A tryptophan on an exposed strand marked this site on a bacterial M48 family metallopeptidase, with a basic loop on one side and a histidine-bearing helix on the other.

Target sequence: MRTPDDSTELAEDERRELMRERVASWAQRLNVQPRQVRVQCMTRKWGSCSAAGVVTLAADLADQDVGFQDFVIVHELLHLRVPNHGKLFKALLTAHVPAWQTHASQRTNAKRPTATNESATKR

Starting minibinder, 65 residues: MTYYVDFEGYRFEIIRDGNDLDIYVNGRQMPYSYIIIRPFNEKDAKEVARELIYEDEDFREQLRQ

In silico complex, binder last:
Amino acid sequence: MRTPDDSTELAEDERRELMRERVASWAQRLNVQPRQVRVQCMTRKWGSCSAAGVVTLAADLADQDVGFQDFVIVHELLHLRVPNHGKLFKALLTAHVPAWQTHASQRTNAKRPTATNESATKR
Amino acid sequence: MTYYVDFEGYRFEIIRDGNDLDIYVNGRQMPYSYIIIRPFNEKDAKEVARELIYEDEDFREQLRQ
């Protein structure tokens, strides 16, 4: 039997590295520096940012629409500079992710697909 | 919507606004951003409290402040 690339662990490592590179790129563009970037398998959140500057992202965020990826990444990185969702935060988010309000309200069921009679892909 | 969770001696107030959570512990607003995966209900809020206490060292450090 030929061995195709069937190792989920290897693909997951590549996904994590790509996500770290995207975060580093956005951090440079936003002129912020996270203390640490973690990319982990997570079931309850797409991302988080602590006051200590640790940004955590779901590994399978890399499988989502690129616009949504940018929204999550930029949203968390902006918290390194602006701690709340006031006018300044929203202005910066709009400048870098113009469609952010659509993404902020977007239903994301990629991790938990709906039954065949109810498709989550209508958008 | 606001979820109240008592966990490990801490009183959490978890306020959901769209995909964002605003988290208070014992009345103190925590400087912590959290973008949820939907759907999100009271069971999920209890798991968030457990996650933050047991699995997030940075969150625990913030509580010491």

All structures and outcomes here were predicted rather than measured, and real binding may differ.

The binder's fourth strand paired through Ser33 and Ile35 with the backbone of target Trp46, Gly47 and Cys49. Acidic residues on its first helix faced target Arg44 and Lys45. Each variant was built on the best design so far, the template.

With I37K, computed binding went up. In the loop after the pairing strand, isoleucine had lain along target Thr43 to Trp46 and made a backbone hydrogen bond with Arg44. Lysine kept all this, adding hydrogen bonds to the target's Met42 backbone and Arg107, and a salt bridge to its Asp60. A long side chain tipped with a hydrogen-bond donor probably suited this spot. The change was kept.

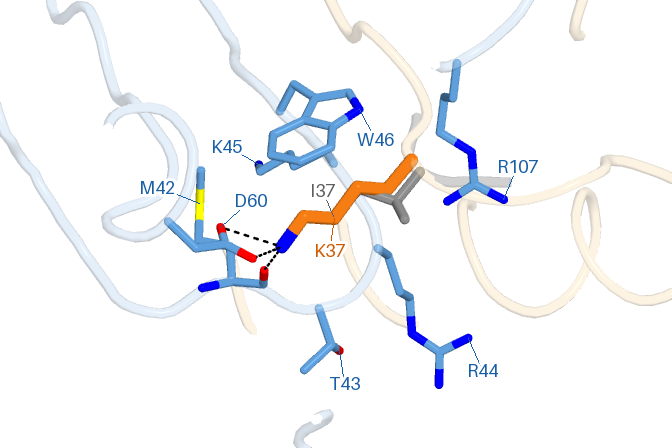
I37K beside target Met42 to Trp46 and Asp60, with the old side chain gray, the new one orange and target residues blue. The close-ups each come from a single predicted structure, whose polar contacts are dashed; the text counts only contacts that most of the models share.

N19Y made the design more likely to bind, by the model, and joined the template. This binder loop residue traded a hydrogen bond to the backbone of target Ala104 for contact with target Phe68 and His103. Aromatic packing may have been worth more than the polar link, although the pose also shifted.

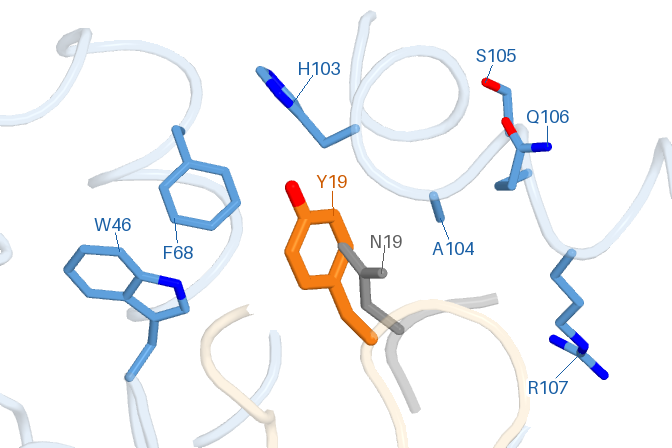
N19Y among target Trp46, Phe68, His103 and Ala104.

Q62E raised computed binding and was carried forward. On the binder's second helix, glutamine had rested against target Ala51, which glutamate only grazed. Binder Pro31 regained a backbone hydrogen bond to that alanine, while binder Asp58 exchanged a hydrogen bond to target Ser50 for contact with Val54. The glutamate's own contacts did not explain the gain.

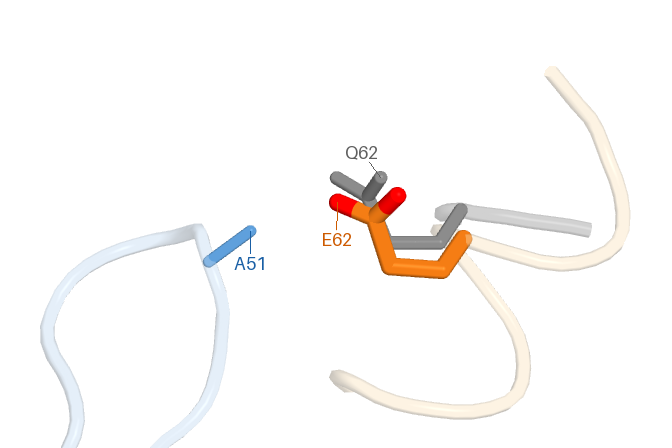
Q62E next to target Ala51.

With E51A, computed binding went down, so the template stood. The glutamate, on the binder's first helix, had formed salt bridges with target Arg44 and Lys45, whereas alanine made no lasting contact. Leaving that basic patch uncovered was the likely cost.

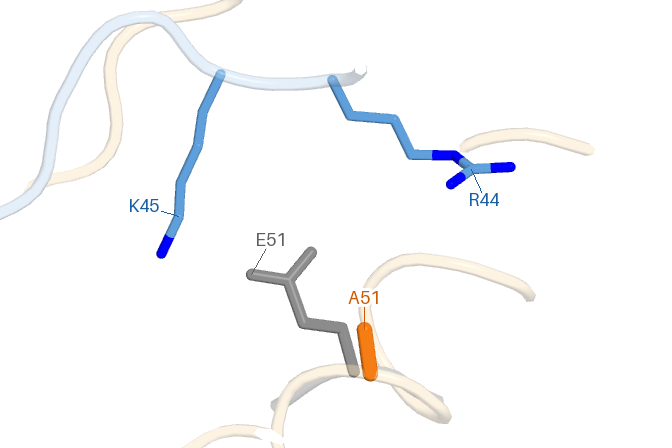
E51A opposite target Arg44 and Lys45.

D20L/E51M left computed binding about level and was not adopted. On the binder's third strand, leucine replaced a hydrogen bond to target His75 with packing against His75 and His85. Methionine lost the glutamate's salt bridges but, unlike alanine, still reached target Arg44. Binder Tyr19 also gained contacts with target Phe71 and His75, so new interactions may have offset the losses.

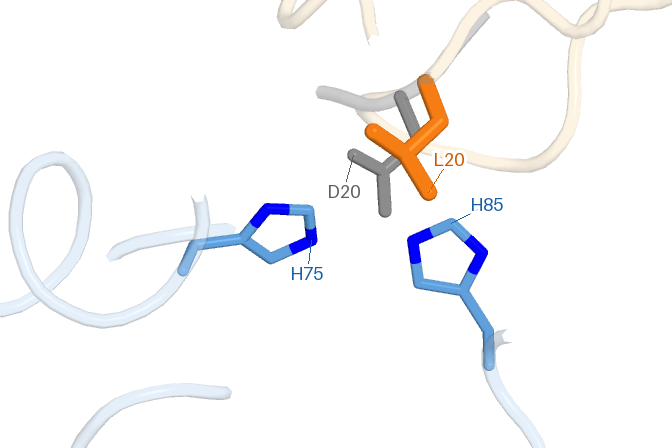
D20L beside target His75 and His85.

K37E/R50P sent computed binding sharply down and was discarded. Binder Glu37 held on to target Trp46 and the Arg44 backbone but lost the links to Met42 and Asp60, and the pose moved. Proline removed a binder arginine that had sat near the like charge of target Arg44, yet prolines tend to disrupt helices. Either the charge reversal or a distorted first helix could have been responsible.

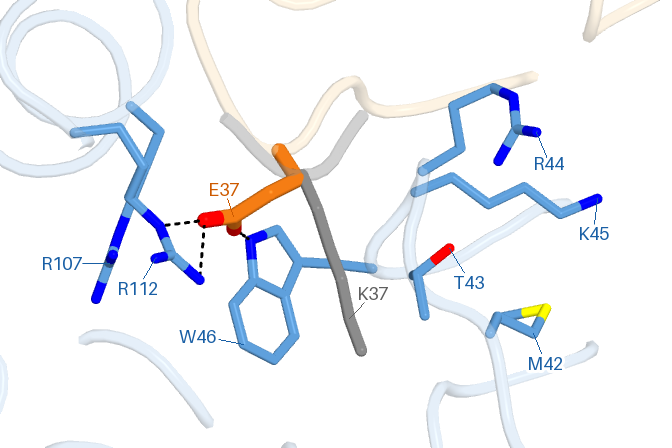
K37E with target Met42 to Trp46, Arg107 and Arg112.

I35M/D58E was more likely to bind, by the model, and became the template. Methionine preserved the strand pairing and the contacts with target Val72, His75 and Glu76, while reaching Phe71 in place of Trp46, which binder Tyr19 now touched. On the second helix, the longer glutamate stayed against target Ser50 and Val54 and added a salt bridge to target Arg35. Extra reach could have helped at either position.

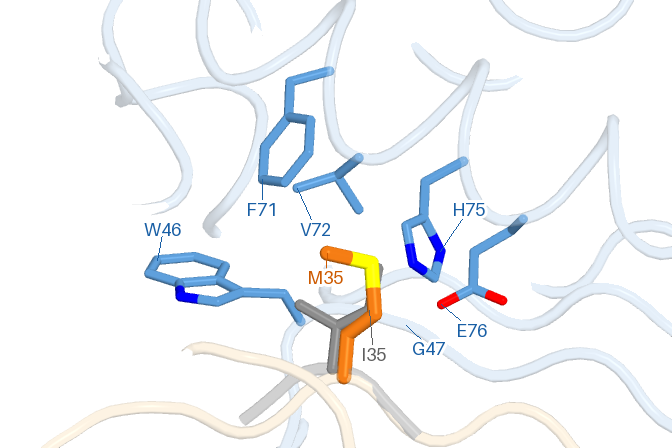
I35M among target Trp46, Gly47, Phe71, Val72, His75 and Glu76.

Computed binding rose with P31K/I36A, and both changes were retained. Lysine, in the loop before the pairing strand, stayed against target Ala51 without proline's backbone hydrogen bond. Binder residue 36 only brushed target Arg44 to Trp46, before and after. The benefit may have been indirect, since hydrogen bonds appeared from binder Tyr32 to target Lys45 and from binder Glu58 to target Ser50.

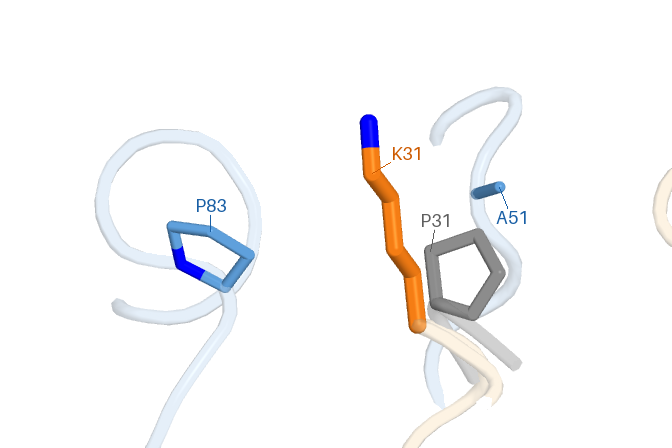
P31K near target Ala51 and Pro83.

V48R lowered computed binding and was dropped. Valine on the binder's first helix had scarcely reached target Arg44. Arginine pressed against it, presumably bringing repulsion to a patch otherwise met by acidic side chains.

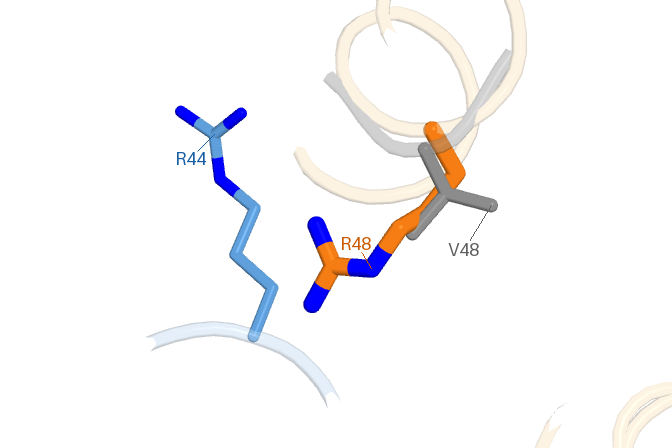
V48R facing target Arg44.

R38V made little difference to computed binding, and the template kept its arginine. This loop position swapped a glancing approach to target Ala104 for contact with target Thr108, suggesting that neither mattered much.

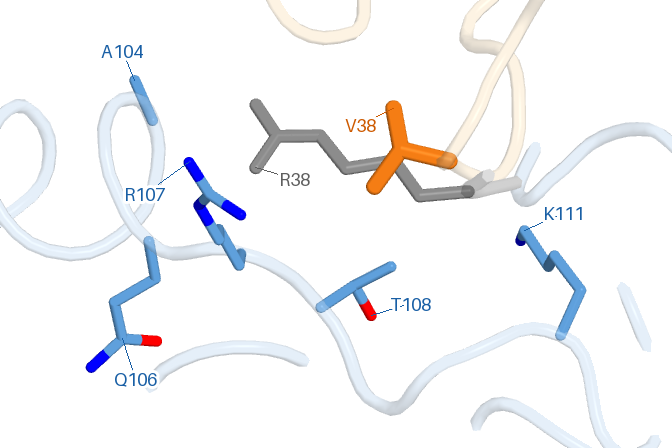
R38V near target Ala104, Arg107 and Thr108.

D20S/K37Q was about as likely to bind as the template, by the model, and was set aside. Serine retained the hydrogen bond to target His75 but gave up the packing against His75 and His85. Glutamine lost the salt bridge to target Asp60, yet still lay along the target loop, hydrogen bonding to the backbone of Met42 and now Lys45. A neutral donor seemed able to stand in for lysine.

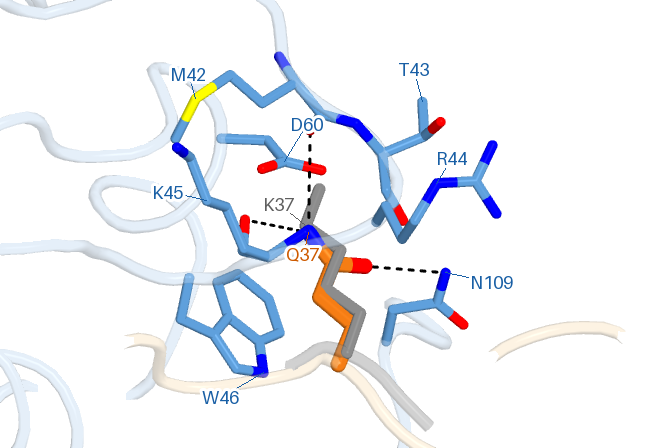
K37Q with target Met42 to Trp46, Asp60 and Asn109.

With D20V/K37R, computed binding held roughly steady, leaving the template unchanged. Valine touched target His75 and His85 without a hydrogen bond. Arginine reproduced lysine's contacts and added hydrogen bonds to the backbone of target Thr43 and Lys45. Either these differences counted for little or they cancelled.

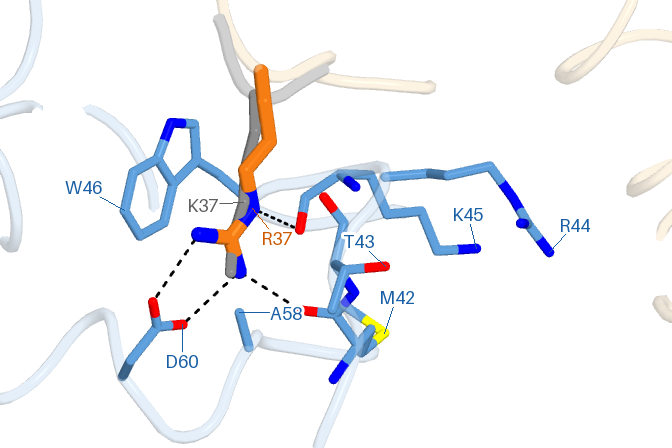
K37R alongside target Met42 to Trp46, Ala58 and Asp60.

K31W/E58Q was far less likely to bind, by the model, and was not kept. Tryptophan restored the backbone hydrogen bond to target Ala51 and reached Pro83, while glutamine lost the charge and the hydrogen bond to target Ser50. Binder Tyr32 also lost its hydrogen bonds to target Lys45 and Ser48, and binder Glu62 left target Ala51. Added bulk, the missing carboxylate or both may have unsettled this end of the interface.

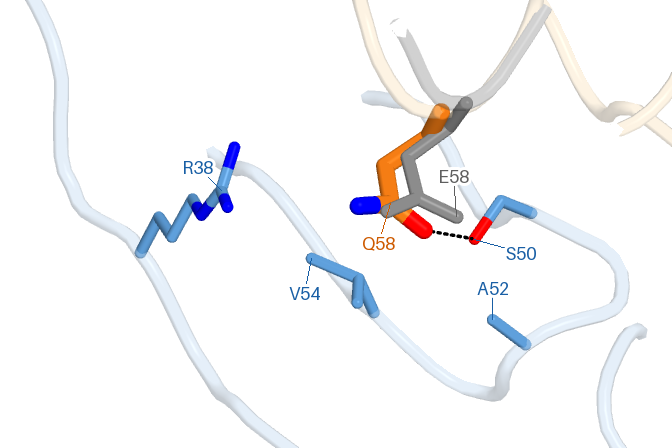
E58Q among target Arg38, Ser50, Ala52 and Val54.

D22E/K37Q left computed binding essentially where it was and was not carried forward. On the binder's third strand, aspartate had just skimmed target His85, and glutamate found no stable partner. Gln37 of the binder again exchanged the salt bridge to target Asp60 for a hydrogen bond to the Lys45 backbone, further suggesting that the bridge was replaceable.

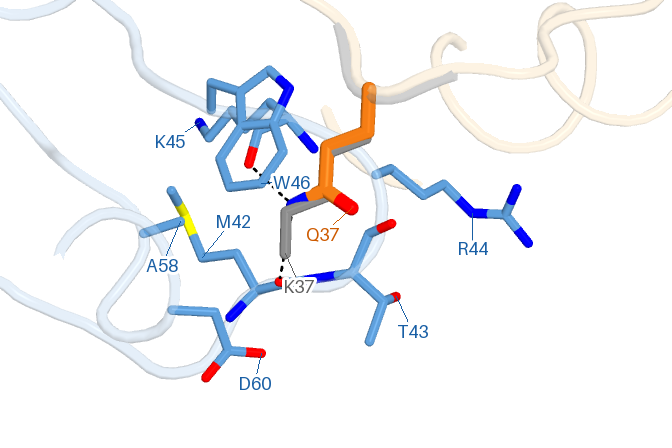
K37Q beside target Met42 to Trp46, Ala58 and Asp60.

Computed binding fell with Y19E/E58N, and the template stayed. Tyrosine had nestled against target Trp46, Phe68 and Ala104, a largely nonpolar surface that glutamate hardly touched. Asparagine remained against target Ser50 and Val54 but lacked the hydrogen bond to Ser50. Both losses were plausible causes and could not be separated.

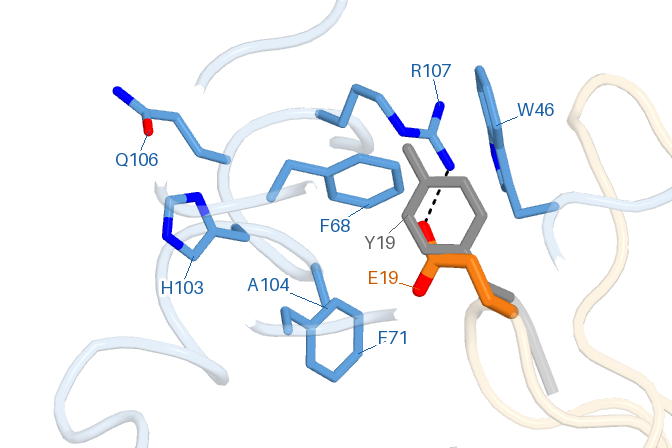
Y19E among target Trp46, Phe68, Phe71, Ala104 and Arg107.

D20Q/V48Q made the design less likely to bind, by the model, and was discarded. Binder Gln20 kept the aspartate's contacts and added a hydrogen bond to target His85, while binder Gln48 lost only valine's marginal contact with target Arg44. These contacts offered no clear reason for the decline.

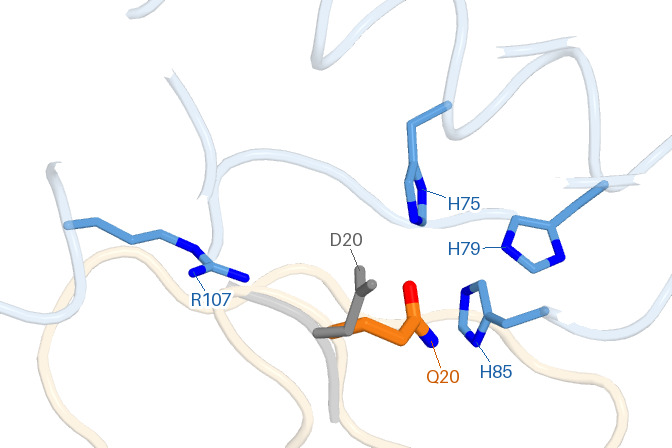
D20Q near target His75, His79 and His85.

The best design overall was the template reached with P31K/I36A. It carried N19Y/P31K/I35M/I36A/I37K/D58E/Q62E, its computed binding was far above that of the start, and its interface was predicted with confidence.

Final sequence: MTYYVDFEGYRFEIIRDGYDLDIYVNGRQMKYSYMAKRPFNEKDAKEVARELIYEDEEFREELRQ

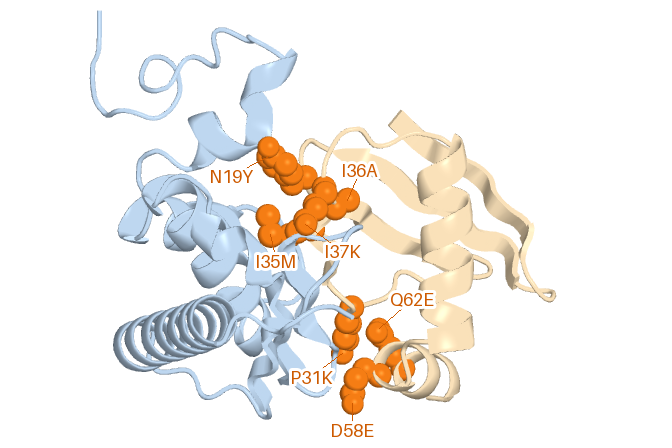
The final complex, with the target pale blue, the binder pale orange and side chains that differ from the start as orange spheres.

The predictions favored a binder strand paired with target Trp46 to Cys49, with binder Ser33 hydrogen bonded to target Glu76 and His79 and a hydrophobic residue 35 against the target helix. Around that core, they favored an aromatic ring at binder position 19 near target Phe68, and a long hydrogen-bond donor at 37, where lysine helped and arginine or glutamine appeared comparable in paired changes. Acidic binder residues at 44, 47 and 51 matched target Arg44 and Lys45, although methionine at 51 seemed tolerable. Glutamate was preferred to glutamine at 62, and possibly at 58, which was never changed alone. Binder positions 20 and 38 looked more permissive. The things to avoid were trimming 51 to alanine and placing a positive charge at 48, along with, on the weaker evidence of paired changes, an acid at 19 or 37, a bulky ring at 31 and proline in the first helix.